# A nanobody against the FDX-ACB domain of phenylalanine–tRNA ligase

An arginine stands out among the small and nonpolar residues of this site, and all three CDR loops of the starting nanobody reach it. It belongs to our target, the FDX-ACB domain of the phenylalanine–tRNA ligase beta subunit from Neisseria meningitidis serogroup A.

Target: SKFQPVRRDLAFVMPEAMSHDDLLLVLKGAANKLVQEISVFDVYRGMGLPEGMKSVAVKVILQDMENTLTDEAVEPLIGKLIGAATAAGARLR

Starting nanobody: QVQLQESGGGLVQPGGSLRLSCAASGSISSDYIVGWYRQPPGKQREWVATINDEGKTKYADSVKGRFAISRDNAKNTVYLQMNDLKPEDTAVYYCNAFNWDENSWGQGTQVTVSS

Computed backbone of the complex, before any changes:
Amino acid sequence: SKFQPVRRDLAFVMPEAMSHDDLLLVLKGAANKLVQEISVFDVYRGMGLPEGMKSVAVKVILQDMENTLTDEAVEPLIGKLIGAATAAGARLR
Amino acid sequence: QVQLQESGGGLVQPGGSLRLSCAASGSISSDYIVGWYRQPPGKQREWVATINDEGKTKYADSVKGRFAISRDNAKNTVYLQMNDLKPEDTAVYYCNAFNWDENSWGQGTQVTVSS
Repeated sequence: SKFQPVRRDLAFVMPEAMSHDDLLLVLKGAANKLVQEISVFDVYRGMGLPEGMKSVAVKVILQDMENTLTDEAVEPLIGKLIGAATAAGARLR
Repeated sequence: QVQLQESGGGLVQPGGSLRLSCAASGSISSDYIVGWYRQPPGKQREWVATINDEGKTKYADSVKGRFAISRDNAKNTVYLQMNDLKPEDTAVYYCNAFNWDENSWGQGTQVTVSS
């Protein structure tokens, strides 16, 4: 495509027992057609987190195949994704 | 650290209902996210449902429309209403509560769905 994709990275803190697939399904359920990819690219366990918790870093790739993406299109969608994840028990880091 | 105790499990026929309770030893009203997880026989513990500190809820696809999570902050208790139960819902059900400082689990309650 001749239109540039946009990448946003989000980090969510959640219990170890919540799978990355559970998180990804929740995020994908809140996504719209602009979302081309949602995937986990890093997981942190250690200092600053309670025992049994993890921080899961997710990349979101956005692209409109017909137009240049604007902040007006992107920011509400990112907010919706964050809202879905936090409703599922992940905390934005 | 808050202590959690689940209750309400048992043996039920397919299509039946159960209500699980998770009682907390202290207040969970302001910054705890509470969830239900389950461990089916021979499988890893899996997420079922969550109610966050704002009262918003989310469910795993396998239970959506059949299970309902709710919380009564005055009683420091979270509930899982389970309807239309299926044999694949058989598991030990665990309550989890966490905030930025702590992450607590109950000891579990057995739910068995069998004819």

Numbering runs sequentially along each chain and follows no antibody scheme. Every structure here is computed, and every effect reflects a prediction about the interface rather than a measurement.

That arginine, target R91, starts out salt-bridged to binder D53, hydrogen-bonded to the backbone of D31, and flanked by I33, F98 and W100. The binder's CDR2 covers the end of a target helix at T86, A87 and A88, while framework residues Y37, R45, W47 and W105 gather around target A17 and M18. Each variant is built on the incumbent, the best design so far, and compared with it.

## 1. N103R

The predicted call on N103R is sharply reduced binding. In CDR3, N103 hydrogen-bonds to the backbone of target E51 and rests against target M53. With arginine, the binder cannot be placed reliably. A short amide probably fits this loop in a way that a long, charged side chain cannot.

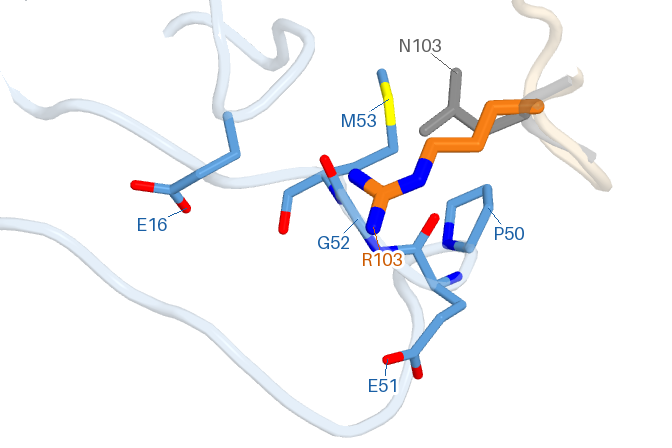
N103R overlaid on the earlier pose near target E51 and M53, with the old side chain gray, the new one orange and target residues blue. Only one of the repeated predictions is pictured each time, with dashes for its possible hydrogen bonds; the text goes by what most predictions agree on, which may be fewer bonds.

## 2. N99Q

Carrying N99Q, the binder forms a much weaker predicted interaction than the incumbent. N99, in CDR3, only grazes target P50 and R91, yet one extra methylene leaves the docking uncertain. Such light contacts do not explain the loss; the asparagine may help shape its own loop.

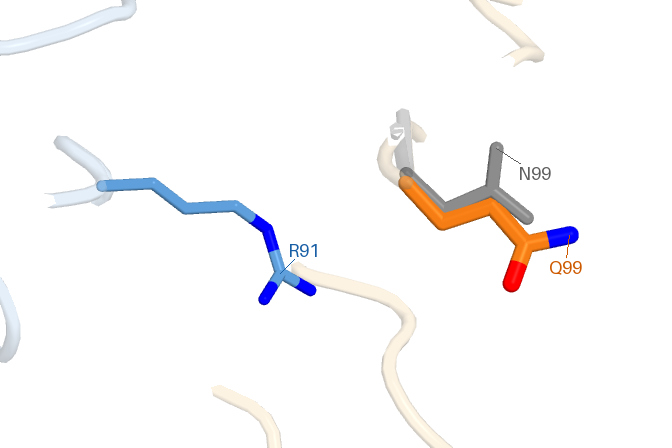
N99Q beside target R91.

## 3. F98D

Should the binder carry F98D, its affinity is expected to fall steeply. The CDR3 phenyl ring lies against target P15, M53 and R91, whereas the aspartate variant has no dependable pose. An acid near an arginine sounds attractive, but it likely cannot make up for stripping nonpolar cover from the proline and methionine.

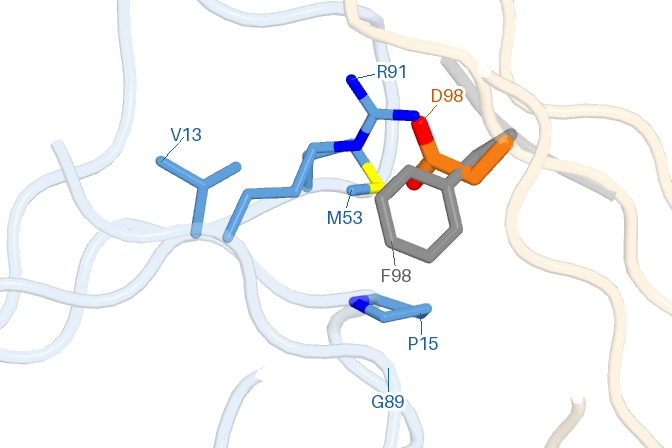
F98D overlaid on the earlier pose, among target V13, P15, M53 and R91.

## 4. D31L

In the presence of D31L, modelled binding appears greatly diminished. D31 in CDR1 bonds to target R91 through its backbone, which leucine could in principle also do, but no convincing complex emerges. The aspartate's charge or its influence on the loop may matter. The starting design remains the incumbent.

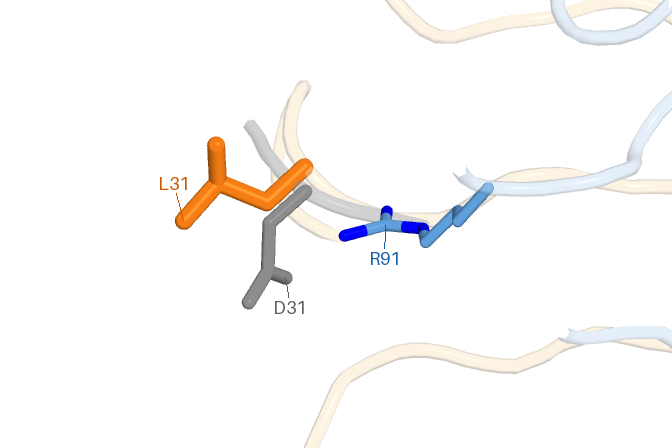
D31L overlaid on the earlier pose, next to target R91.

## 5. T50N

For T50N, the prediction is enhanced binding. This CDR2 position stays against target A88 and G89 but gives up its hydrogen bond to the A88 backbone. Binder W47 now bonds to that backbone, Y37 reaches target P15, and F98 loses contact with target R91. The benefit may come from this broader resettling, and T50N is carried forward.

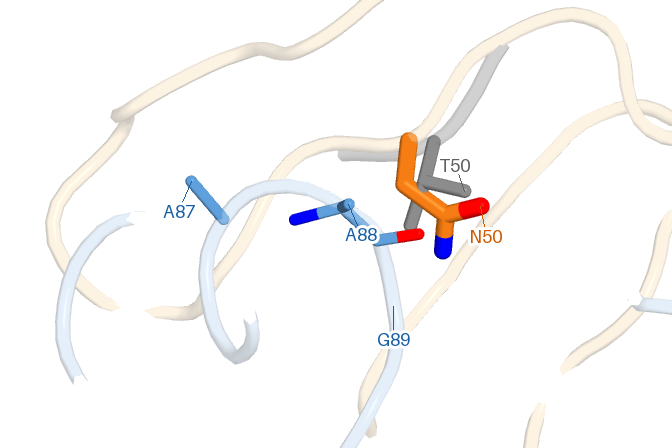
T50N beside target A87, A88 and G89.

## 6. I33D/N50L/K58I

With I33D/N50L/K58I, the computed interaction is far weaker than the incumbent's. Beforehand, I33 in CDR1 touches target G89 and R91, N50 meets A88 and G89, and K58 in CDR2 lies along A84, A87 and A88. Afterwards there is no trustworthy pose. Lost nonpolar packing in CDR1 and crowding at the helix are both plausible, but the mutations cannot be separated.

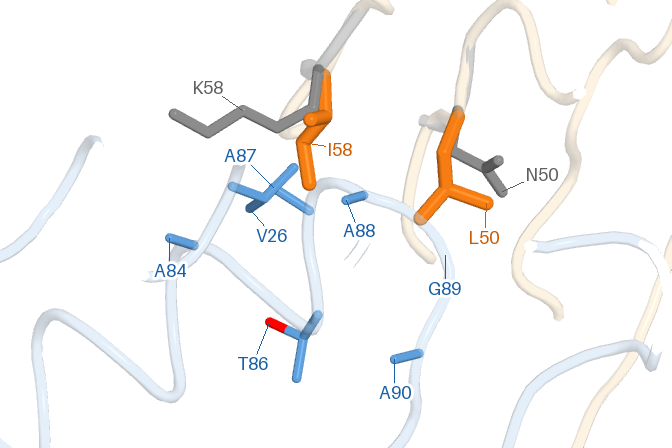
K58I and N50L overlaid on the earlier pose, near target A84, A87, A88 and G89.

## 7. T57D/K58L/F98Y

If the binder takes on T57D/K58L/F98Y, its predicted affinity drops sharply. In the incumbent, T57 of CDR2 skims target A87, K58 covers the helix alanines, and F98 meets target P15, M53 and G89. The variant's placement is too uncertain to read contacts from. A new carboxylate or hydroxyl could be costly on these nonpolar surfaces, though no single mutation can be blamed.

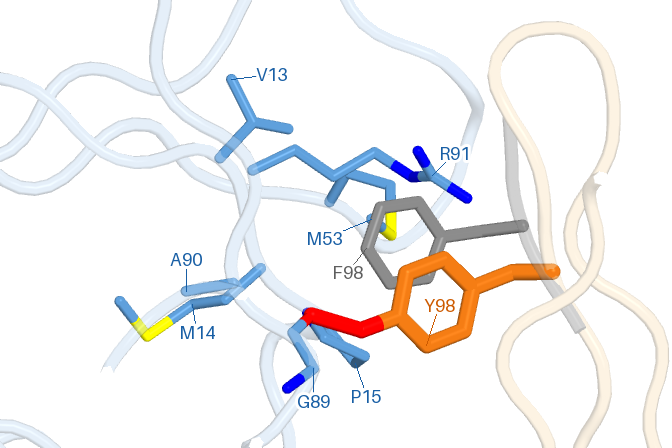
F98Y among target V13, P15, M53, G89 and R91.

## 8. N50T/K56E/F98W

With N50T/K56E/F98W present, predicted binding appears enhanced. W98 keeps target P15 and M53 and trades G89 for V13 and R91. The restored T50 regains its bond to the target A88 backbone, and E56 in CDR2 settles against target A87, which lysine only brushed.

Elsewhere, binder N52 exchanges its contact with target A87 for a bond to the T86 backbone, D53 recovers its salt bridge to target R91, and W47 loses its bond to target A88. The broader indole is an appealing explanation, but this variant alone cannot assign credit. The new incumbent is the start plus K56E/F98W.

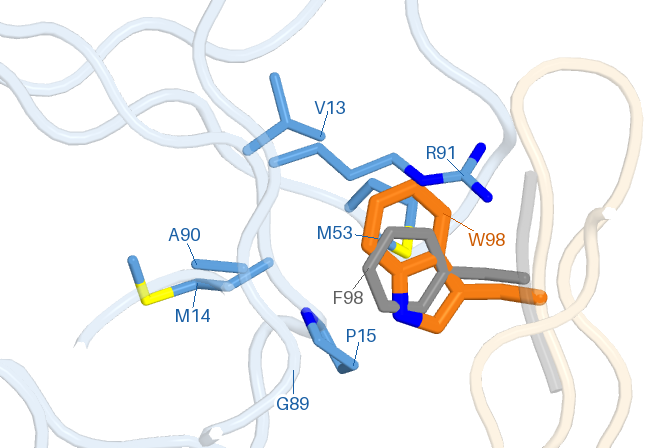
F98W among target V13, P15, M53 and R91.

## 9. K58G

The predicted verdict on K58G is stronger binding. Lysine's packing against target A84, A87 and A88 disappears, and G58 instead makes a backbone-to-backbone hydrogen bond with A87. Removing the side chain probably lets CDR2 approach the helix end, where alanines leave the main chain accessible. K58G joins the incumbent.

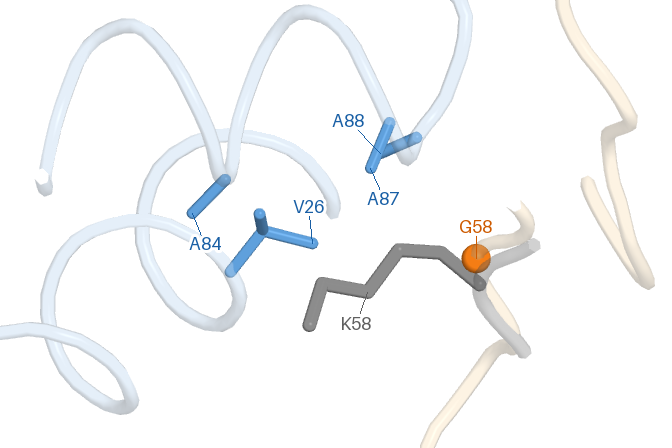
K58G beside target V26, A84, A87 and A88.

## 10. I33W/N52S/W98N

Carrying I33W/N52S/W98N, the binder is predicted to interact more weakly than the incumbent. W33 retains target G89 and R91 and adds packing and a hydrogen bond to the main chain at T86, while S52 loses the asparagine's bond there. N98 keeps target M53 and hydrogen-bonds to R91, but leaves V13 and P15. Binder D53 also loses its salt bridge. Together, the new polar contacts seem not to repay what is lost.

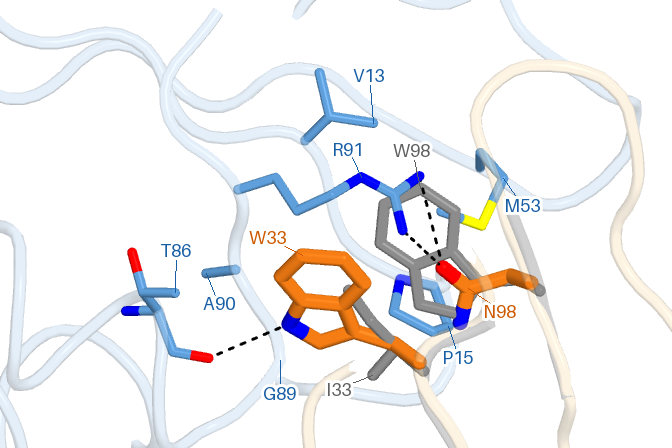
W98N and I33W with target V13, P15, M53, T86 and R91.

## 11. W98F

Should the binder revert through W98F, its affinity is expected to fall. Phenylalanine still meets target P15, M53 and R91 but does not reach V13. This isolates position 98 and supports the idea that tryptophan helps by spanning more of the nonpolar patch.

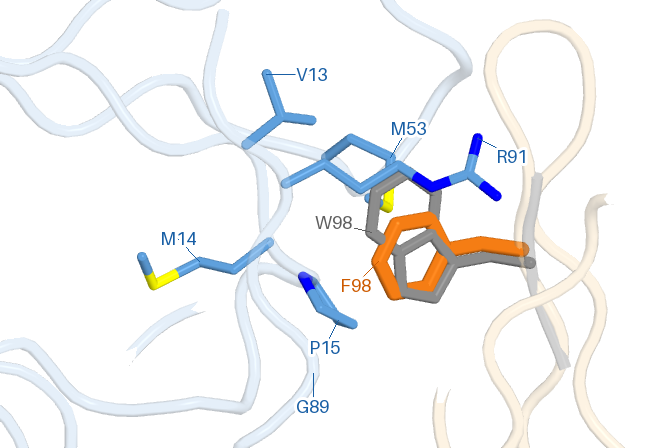
W98F among target V13, P15, M53 and R91.

## 12. T50N/G58V/E102Y

In the presence of T50N/G58V/E102Y, computed binding appears much diminished. N50 still touches target A88 and G89, and V58 rests on A87 and A88, but the hydrogen bonds from binder positions 50, 52 and 58 to the helix backbone all vanish. In CDR3, Y102 grazes target P50 as glutamate did. T50N helped earlier, so context may matter, or valine may hold CDR2 off the helix; neither is tested separately.

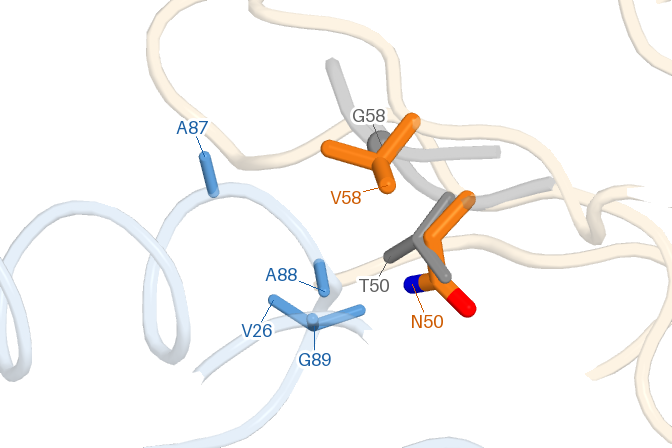
T50N and G58V near target V26, A87, A88 and G89.

## 13. N96I

For N96I, the prediction is greatly reduced binding. At the base of CDR3, N96 scarcely reaches target P15, whereas isoleucine packs against it. That added contact does not explain the result. Perhaps the asparagine supports a loop geometry that a branched side chain disturbs.

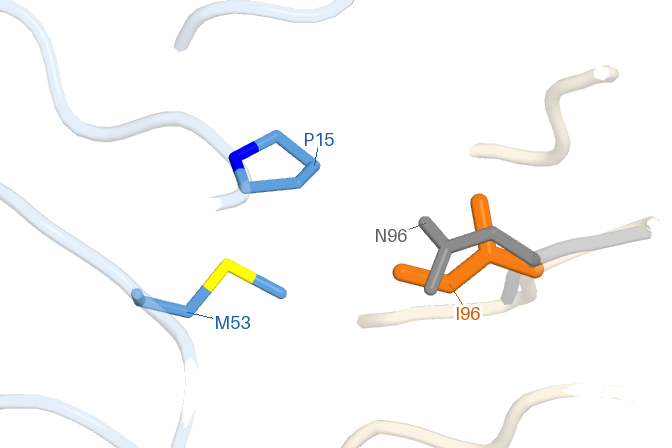
N96I beside target P15 and M53.

## 14. T50F

Bearing T50F, the binder makes a far weaker modelled interaction than the incumbent. The ring spreads across target T86 through G89 but cannot replace threonine's hydrogen bond to A88. Meanwhile, binder R45 loses target A17, and W47 loses target M18 and V26. Bulk here likely props the framework away from the target.

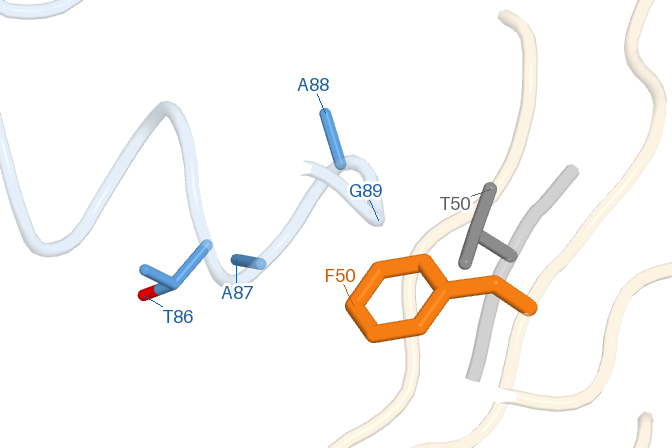
T50F beside target T86, A87, A88 and G89.

## 15. W98V

If the binder carries W98V, its predicted affinity falls a long way. Valine gives up target V13, P15, M53 and R91 and touches M18 instead. Binder D53 loses its salt bridge, and W100 leaves target V13. The changed partners suggest that the binder shifts when this small side chain replaces the indole.

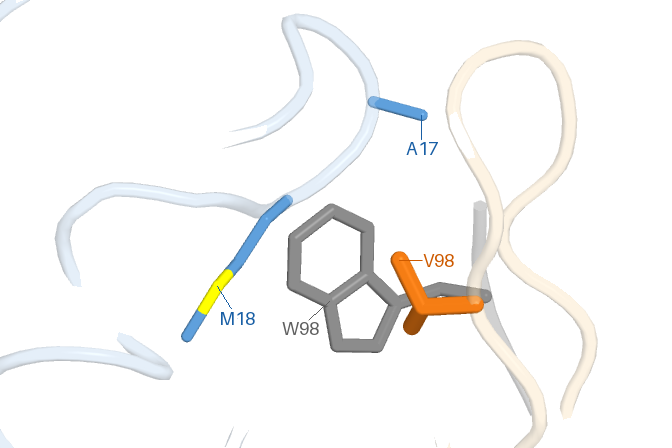
W98V near target A17 and M18, with the old binder overlaid on the new pose.

## 16. E102D

With E102D present, predicted binding appears essentially unaffected. Either acid only skims target P50, so shortening this peripheral CDR3 side chain presumably disturbs little. The incumbent keeps E102.

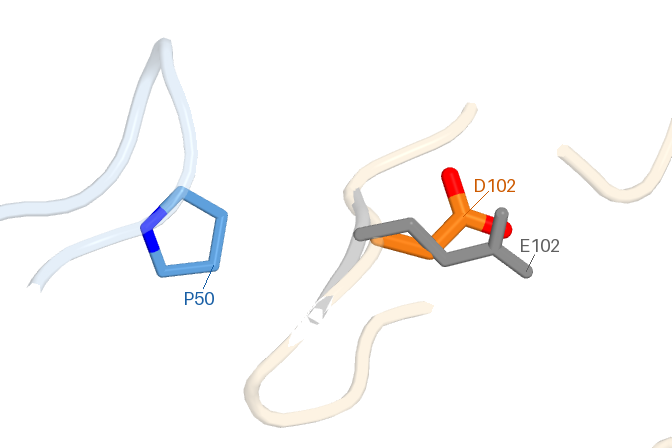
E102D beside target P50.

## 17. D101Q

The predicted call on D101Q is no appreciable change in binding. This CDR3 residue makes only glancing contact with target P50 before and after, suggesting that its charge contributes little. D101 stays.

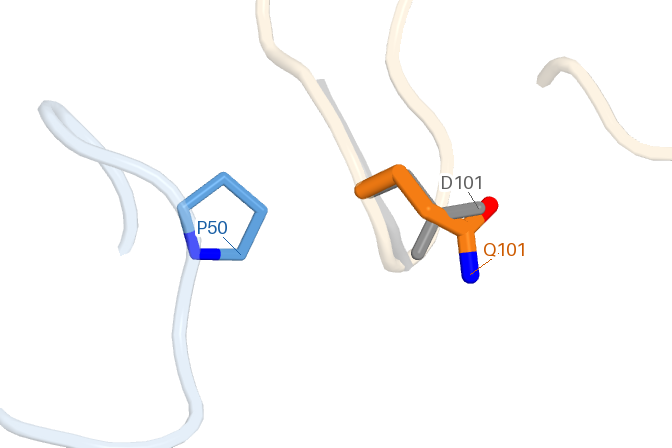
D101Q beside target P50.

## What this target wants from a binder

The best design overall carries K56E/K58G/F98W. It is predicted to bind far better than the start, with a confidently modelled interface.

Final sequence: QVQLQESGGGLVQPGGSLRLSCAASGSISSDYIVGWYRQPPGKQREWVATINDEGETGYADSVKGRFAISRDNAKNTVYLQMNDLKPEDTAVYYCNAWNWDENSWGQGTQVTVSS

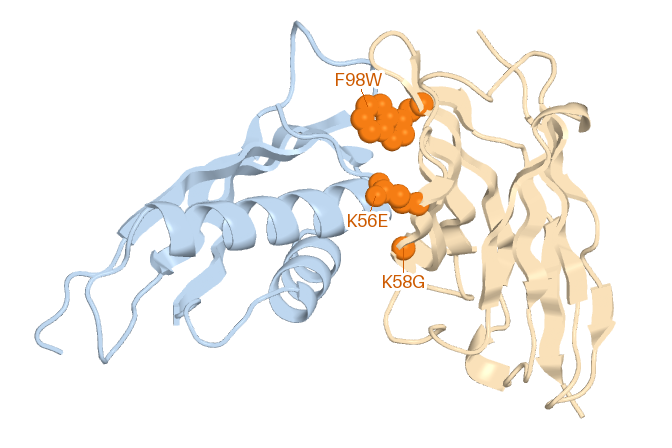
The whole final complex, with the target pale blue, the binder pale orange and side chains that differ from the start as orange spheres.

The predictions favor a broad aromatic at binder position 98, with tryptophan ahead of phenylalanine, spanning target V13, P15, M53 and R91. Around that arginine, the best design keeps nonpolar I33 and W100 and acidic D53. Its framework residues Y37, R45, W47 and W105 cover the surface around target A17 and M18, although none is tested by mutation.

At the target's helix end, the predictions favor small CDR2 residues that bond to the main chain: T50 to target A88, N52 to T86, and G58 to A87. Asparagine also serves at position 50 in the starting background. Binder E56 touches this helix, but its own contribution is unresolved.

The models argue against a bulky ring at binder position 50 and small or acidic residues at 98. They also favor keeping D31, N96, N99 and N103, even where contact is light, while tolerating modest changes at 101 and 102. Extra nonpolar contact alone is a poor guide here: the favored binder covers the hydrophobic patch while leaving CDR2 room to reach the target's backbone.